# Mutating a minibinder against a UspA domain protein

The starting design is a helical minibinder of 70 residues, set against a UspA domain-containing protein from Desulfobacterales.

Target: MKQISKIMVALGFTDYAQGTFDYAVTLAESLDAELFIASIINSKDVDAVGAISSLGYEVDGEHYIRGIKEERKKLLQGILDQSPCTRCNIPVVFRTGHPIEELLKLTIEENADLIIMGVKGRTDLKNILMGSVAEKMFRKSPVPILSYRDKESSRRLQKRIAS

Starting binder: MTVRTRILVKFLGEAKSVEQVKIVELVFDTILKVIGEIDPDFAPNDFERLMKYLVDSLIEQLKRKEKAAQ

Predicted structure:
Amino acid sequence: MKQISKIMVALGFTDYAQGTFDYAVTLAESLDAELFIASIINSKDVDAVGAISSLGYEVDGEHYIRGIKEERKKLLQGILDQSPCTRCNIPVVFRTGHPIEELLKLTIEENADLIIMGVKGRTDLKNILMGSVAEKMFRKSPVPILSYRDKESSRRLQKRIAS
Amino acid sequence: MTVRTRILVKFLGEAKSVEQVKIVELVFDTILKVIGEIDPDFAPNDFERLMKYLVDSLIEQLKRKEKAAQ
């Protein structure tokens, strides 16, 4: 069996990012694996900035990207400060592009053996318990994917099963 | 662009005043709040961030244009 030596945790900087990161750290420490954080800035958001710019407004996609990176760095520092991490020099990789494509490229480029993603339950009003990004990643990923559920989502799903 | 982002860009593109941009923001804030109450798994943080960037930038620039015209 392949050993898990390098873990990529994909963070969307949502209200469950703290839990997703803490789980990834705990698992990486238990497996003595390397861990890095991937944060993908959706290029469709940059396209929206460009569309407003073409109307004559002074907005700039690169300025937007820089602002997002700075804000995400601050949020990540808060996550690290609250984490029980014993080895807290964890690299962060920022990319701009299509989230699924960029995560898959990073998986290959960094030789990740496992991807950890945080998910909420249903996102499409159907019986699907994952978001569409996570669903596509499960179908396309060349390595195992672990989906983290926060405590609130877990309790909701448990109640649905028990009822 | 996603459907919700295309709609936001269209509405902001039609706004001609600070008041109209604020109305667009209020409409989208209200829609997102309602969606969040109906579907507690909905997490629109990235969309809210994009909207805030665009709305704040447009309001600032429209205010400057109003001052320059006086």

The binder rests mainly on its third helix. Its Leu50, Tyr53, Leu54 and Leu58 cover a largely hydrophobic target surface that includes Val49, Ile52, Tyr57 and Tyr64. Around this patch, binder Asp46, Arg49 and Arg64 form salt bridges with target Arg72, Glu71 and Glu58, respectively.

All structures and binding effects described here are predictions, not experimental findings. Each trial mutates the best design so far, called the parent, and is compared with it.

1. Tyrosine 53 to tryptophan and glutamine 61 to tryptophan together have a positive predicted effect, and the variant becomes the parent. Both third-helix positions lose hydrogen bonds to the target backbone but keep their packing, and Trp53 also reaches target His63. The binder shifts, bringing its second helix against target Asp47, Ile52 and Tyr57. This new packing may explain the gain, though neither mutation can be credited alone.

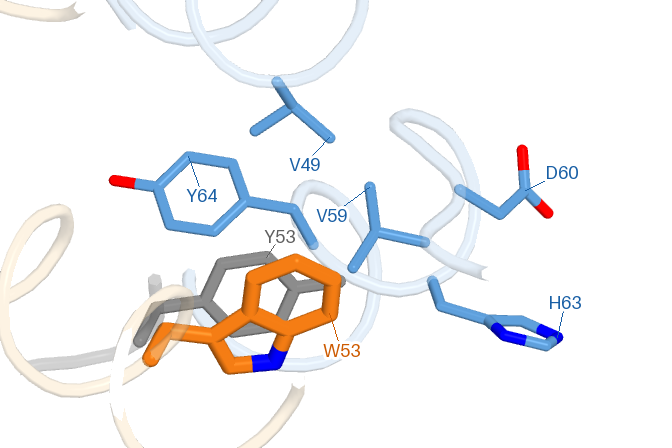
Tyrosine 53 to tryptophan near target His63 and Tyr64, with the old side chain gray, the new one orange and target residues blue. Dashes in these pictures mark polar contacts in a single prediction; only those that persist from model to model count as bonds in the text.

2. Alanine 43 to glutamate is strongly disfavored by the calculation. This loop alanine has no stable target contact, yet the variant cannot be placed reliably. The loop may not tolerate a longer, charged side chain here.

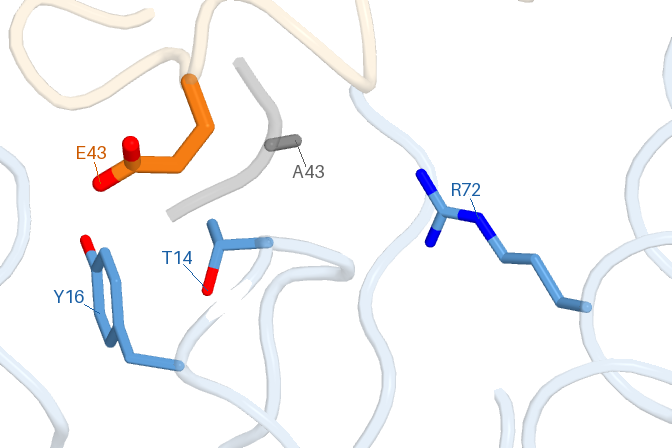
Alanine 43 to glutamate, overlaid on the parent's pose, with target Thr14, Tyr16 and Arg72.

3. Proline 44 to serine with aspartate 46 to glutamate leaves the prediction about level, so the parent stays. Neither residue at position 44 engages the target steadily. Either acid at 46 pairs with target Arg72 while lying near the like charge of target Asp45, so the electrostatic compromise seems unchanged.

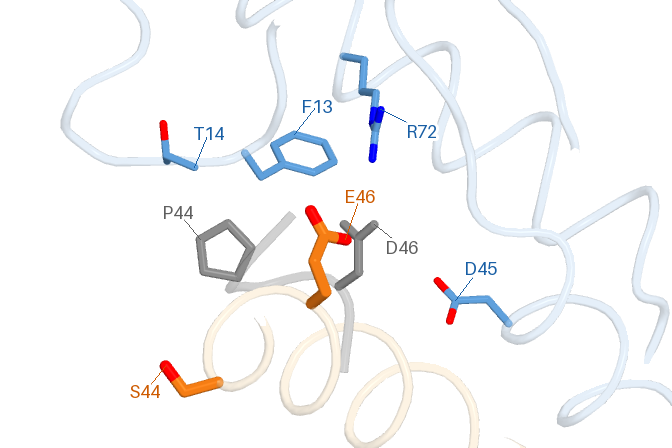
Proline 44 to serine and aspartate 46 to glutamate, with target Thr14, Asp45 and Arg72.

4. Valine 27 to phenylalanine, combined with alanine 43 to glutamate, comes out far behind in the prediction. Val27, on the second helix, only grazes target Ile52, and the variant has no dependable pose. Glu43 already does this alone, so the phenylalanine's share is unknown.

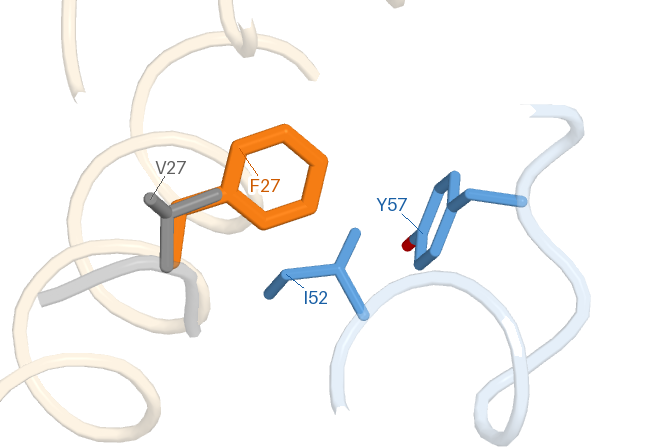
Valine 27 to phenylalanine, with target Ile52 and Tyr57.

5. Valine 27 to methionine is expected to hurt greatly. The light contact with target Ile52 gives way to an uncertain placement of the whole binder. Since methionine is also hydrophobic, its length or shape is the likelier problem.

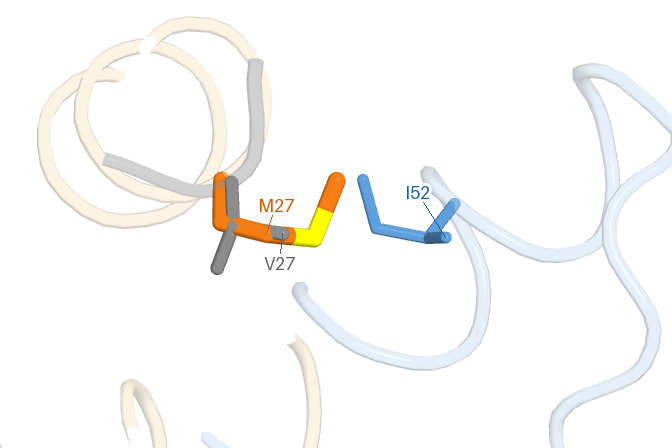
Valine 27 to methionine, with target Ile52.

6. With leucine 26 to glutamate and phenylalanine 42 to leucine, the binder is predicted to bind more weakly. Glu26 gains a hydrogen bond to target Tyr57 but loses the packing against target Ile52. In the loop, Leu42 keeps target Val133 and exchanges Pro99 for Met117. A charge beside nonpolar surface, the missing aromatic ring, or both could be responsible.

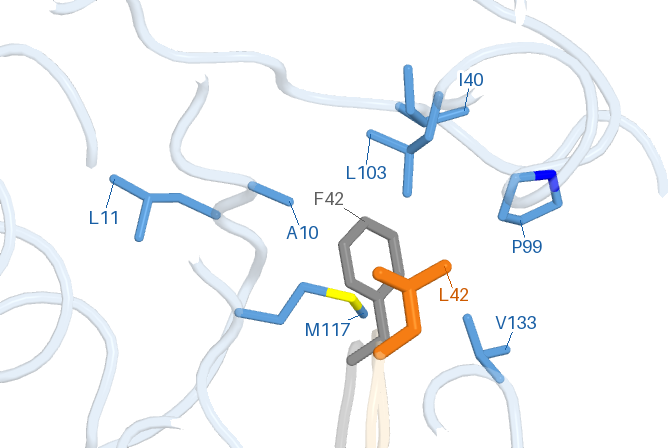
Phenylalanine 42 to leucine, with target Pro99, Met117 and Val133.

7. For leucine 26 to tyrosine with asparagine 45 to valine, the predicted effect is strongly negative. In the parent, Leu26 fits against target Ile52, Leu55 and Tyr57, while Asn45 just brushes target Phe13. No convincing complex emerges for the variant. Tyrosine may be too bulky, but its effect is not isolated.

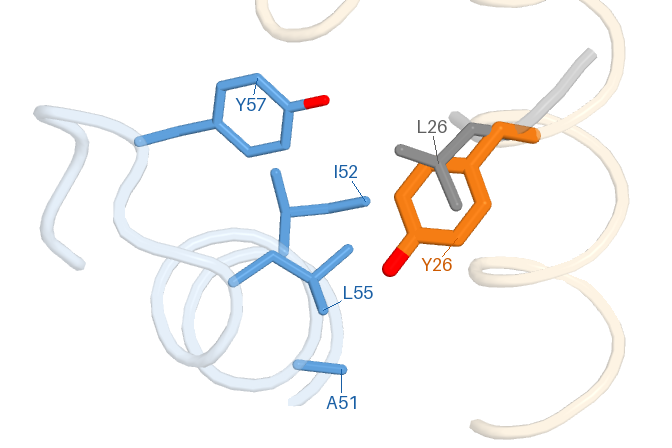
Leucine 26 to tyrosine, with target Ala51, Ile52, Leu55 and Tyr57.

8. Isoleucine 35 to leucine with arginine 49 to lysine is disfavored by the calculation. Leu35 still meets target Lys44, and Lys49 keeps the salt bridge to target Glu71, so these contacts do not explain the result. Binder Asp39 loses its hold on target Ser132 and Val133, which suggests an indirect cost.

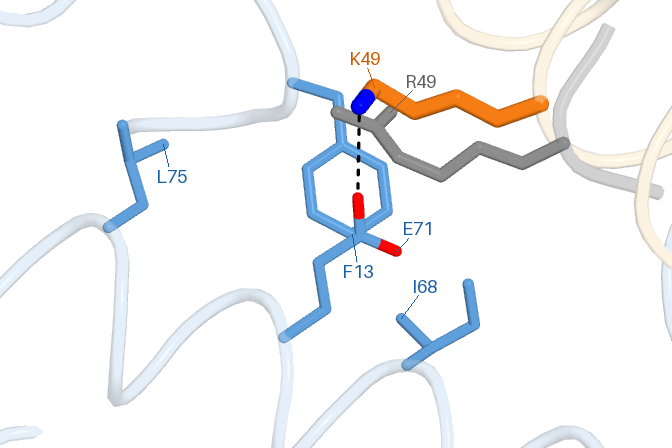
Arginine 49 to lysine, with target Ile68 and Glu71.

9. Leucine 26 to tyrosine, now with glutamate 37 to valine, falls far behind in the prediction. The loop's Glu37 hardly reaches target Leu129 in the parent, and the variant's position is unresolved. Suspicion of Tyr26 grows, although it again has a companion mutation.

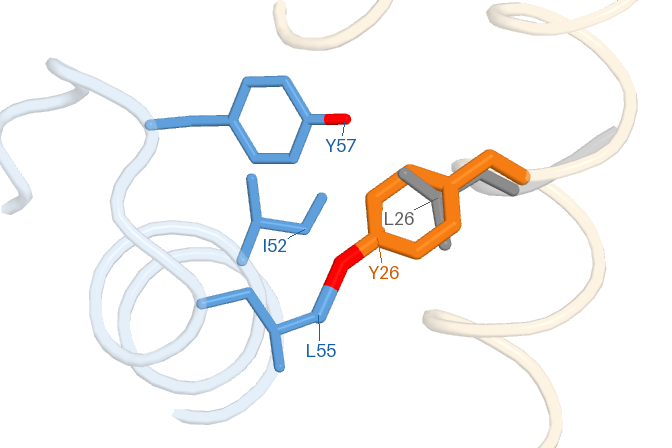
Leucine 26 to tyrosine, with target Ile52, Leu55 and Tyr57.

10. Valine 27 to tryptophan and leucine 50 to phenylalanine give a design predicted to bind much more weakly. Leu50 lies against target Asp45 and Tyr64 in the parent, whereas the variant finds no clear seat. Either ring could cause crowding, and trial 5 already suggests little room at position 27.

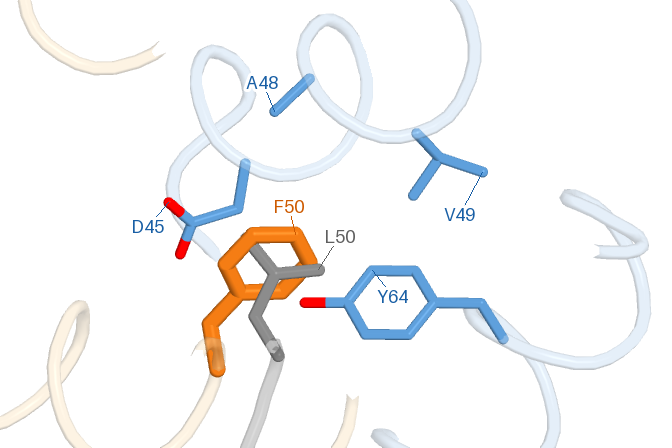
Leucine 50 to phenylalanine, with target Asp45, Val49 and Tyr64.

11. Threonine 5 to asparagine with tryptophan 53 to tyrosine comes out ahead in the prediction, and both are carried forward. Tyr53 recovers its hydrogen bond to the backbone of target Asp60, while position 5, in the first helix, remains without steady contact. In the loop, binder Asp41 trades a salt bridge with target Arg122 for a hydrogen bond to Tyr16, and binder Ala43 bonds backbone to backbone with target Gly12. These polar contacts may underlie the gain, but the mutations are not tested separately.

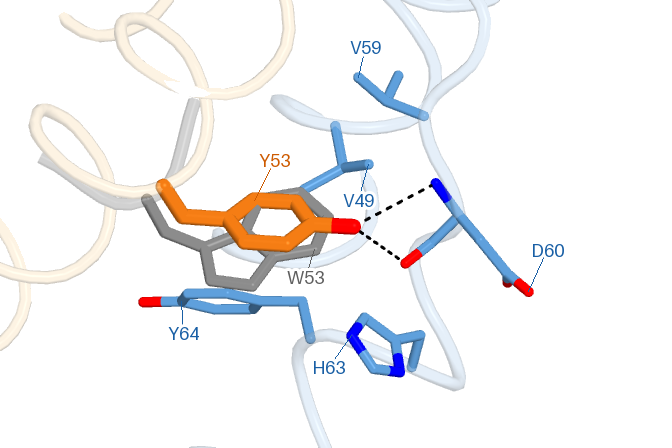
Tryptophan 53 to tyrosine, with target Asp60, His63 and Tyr64.

12. Aspartate 39 to methionine with phenylalanine 42 to leucine has a large negative predicted effect. The parent's Asp39 hydrogen-bonds to the backbone of target Ser132 and Val133, and its Phe42 nestles among target Ile40, Pro99 and Val133. Methionine cannot match a carboxylate's hydrogen bonding, and leucine fills less space than phenylalanine, which may be why no reliable pose remains.

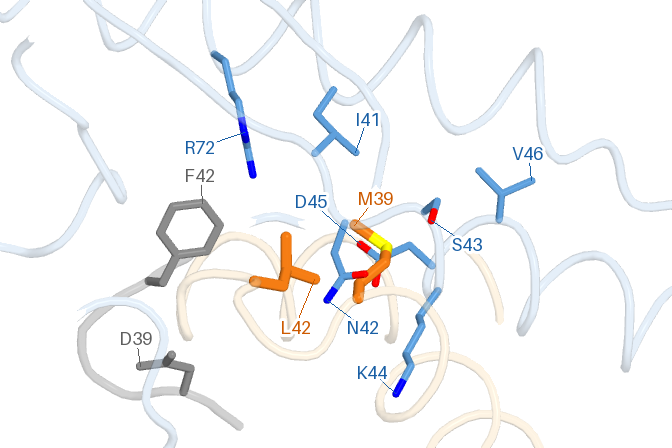
Aspartate 39 to methionine and phenylalanine 42 to leucine, overlaid on the parent's pose, with target Asn42, Lys44 and Asp45.

13. Glycine 36 to alanine is heavily disfavored by the calculation. The glycine makes no lasting target contact, so contacts cannot explain why the placement becomes uncertain. Just after the second helix, it may allow a backbone turn that alanine resists.

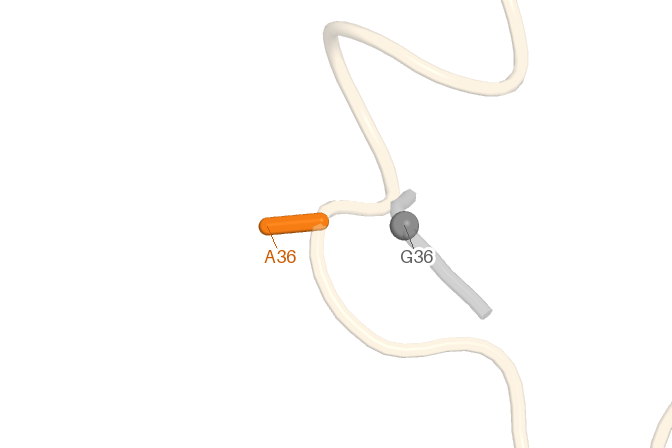
Glycine 36 to alanine, with no target residue close enough to draw.

14. Tryptophan 61 to glutamine with lysine 67 to alanine makes little predicted difference, and neither is kept. Gln61 gives up packing against target Tyr57 for a hydrogen bond to the backbone of target Glu58, possibly an even trade. Position 67 has no steady partner in either form.

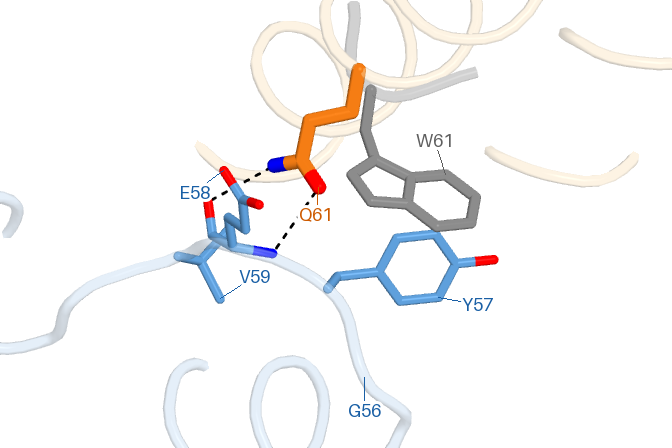
Tryptophan 61 to glutamine, with target Tyr57 and Glu58.

15. Leucine 26 to glutamine with arginine 64 to histidine is expected to hurt badly. Gln26 replaces packing against target Leu55 and Tyr57 with a hydrogen bond to that tyrosine, and His64 loses the salt bridge to target Glu58. The binder shifts and sheds loop hydrogen bonds. As in trial 6, a polar residue may be a poor substitute for Leu26, though the lost ion pair could also matter.

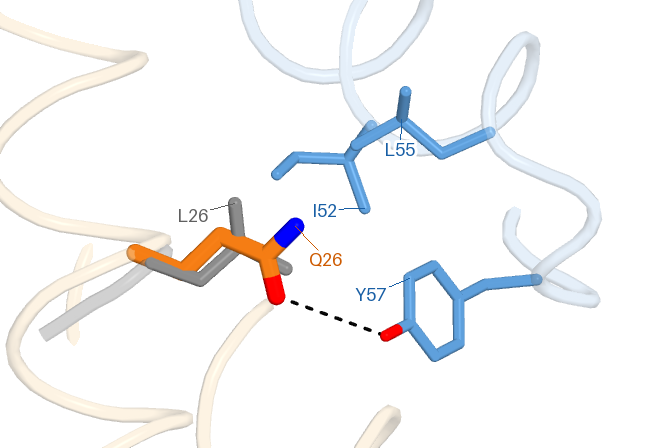
Leucine 26 to glutamine, with target Ile52, Leu55 and Tyr57.

16. After the single mutation arginine 49 to serine, the design is predicted to bind far more weakly. Arg49 lies along target Ile68 and pairs with target Glu71. Serine is short and uncharged, so it probably does neither, and the variant has no well-defined pose.

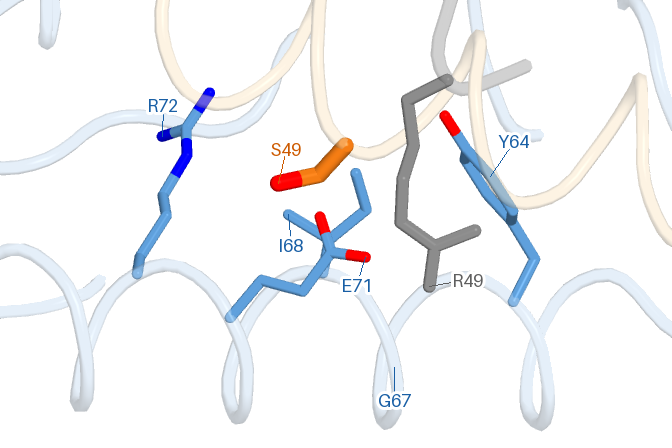
Arginine 49 to serine, overlaid on the parent's pose, with target Ile68 and Glu71.

17. Asparagine 45 to histidine with tryptophan 61 to glutamine is roughly neutral in the calculation, and the parent is retained. His45 only skims the target, while Gln61 again bonds to the backbone of target Glu58. The binder shifts, gaining contacts through its Met1 and losing those of Leu26 and Thr30, changes that may cancel.

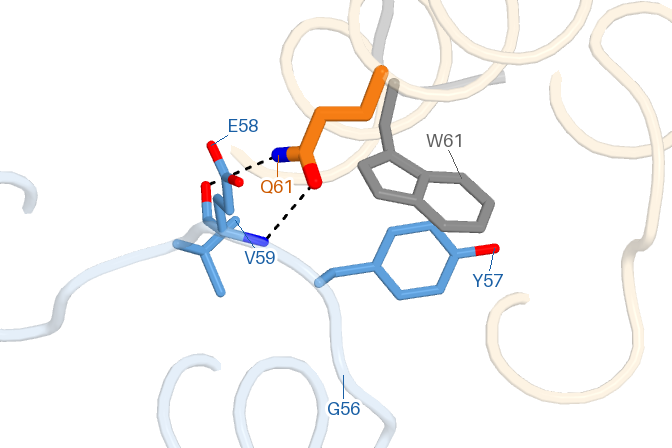
Tryptophan 61 to glutamine, with target Gly56, Tyr57, Glu58 and Val59.

18. Isoleucine 35 to lysine yields a design predicted to bind more tightly, and the mutation is kept. At the end of the second helix, Lys35 preserves the packing against target Lys44 and Asp45 and adds a salt bridge to Asp45. Its charge may also ease the repulsion between that target acid and binder Asp46. Elsewhere, binder Arg49 gains hydrogen bonds to target Tyr64 and the Gly67 backbone.

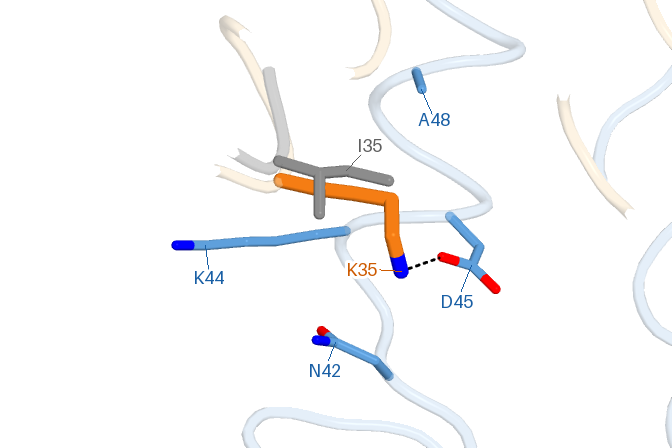
Isoleucine 35 to lysine, with target Lys44 and Asp45.

The design from trial 18 is the best overall, with a confidently modelled interface, and is far ahead of the start in the prediction. It carries threonine 5 to asparagine, isoleucine 35 to lysine and glutamine 61 to tryptophan.

Final binder: MTVRNRILVKFLGEAKSVEQVKIVELVFDTILKVKGEIDPDFAPNDFERLMKYLVDSLIEWLKRKEKAAQ

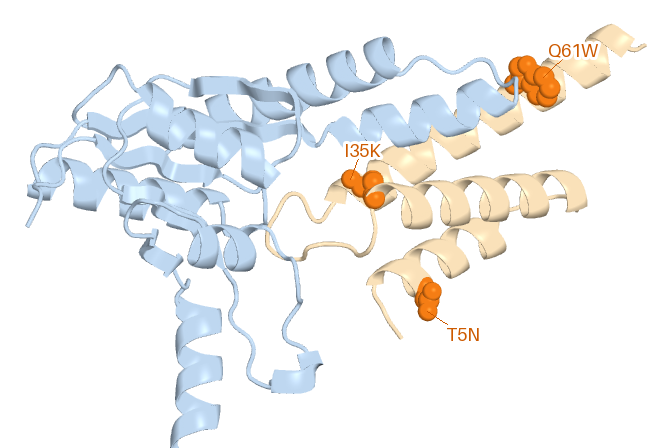
The final complex, with the target pale blue, the binder pale orange and the side chains that differ from the start as orange spheres.

Against this target, the predictions favor leucines at binder positions 26, 50, 54 and 58 and tyrosine at 53, covering the target surface around Val49, Ile52, Tyr57 and Tyr64. They also favor complementary charges at its rim: binder Lys35 for target Asp45, Arg49 for target Glu71, Arg64 for target Glu58, and either acid at 46 for target Arg72. Of these, Lys35 and Arg49 have the support of single mutations. Position 61 appears to accept tryptophan or glutamine.

In the binder loop, the favored designs keep Asp39 and Asp41 for hydrogen bonding and Phe42 for nonpolar packing. The calculations argue against enlarging Val27, Gly36 or Ala43, even though their side chains have little contact with the target. Less certainly, since the evidence comes from paired mutations, they disfavor polar or aromatic residues at 26 and leucine at 42.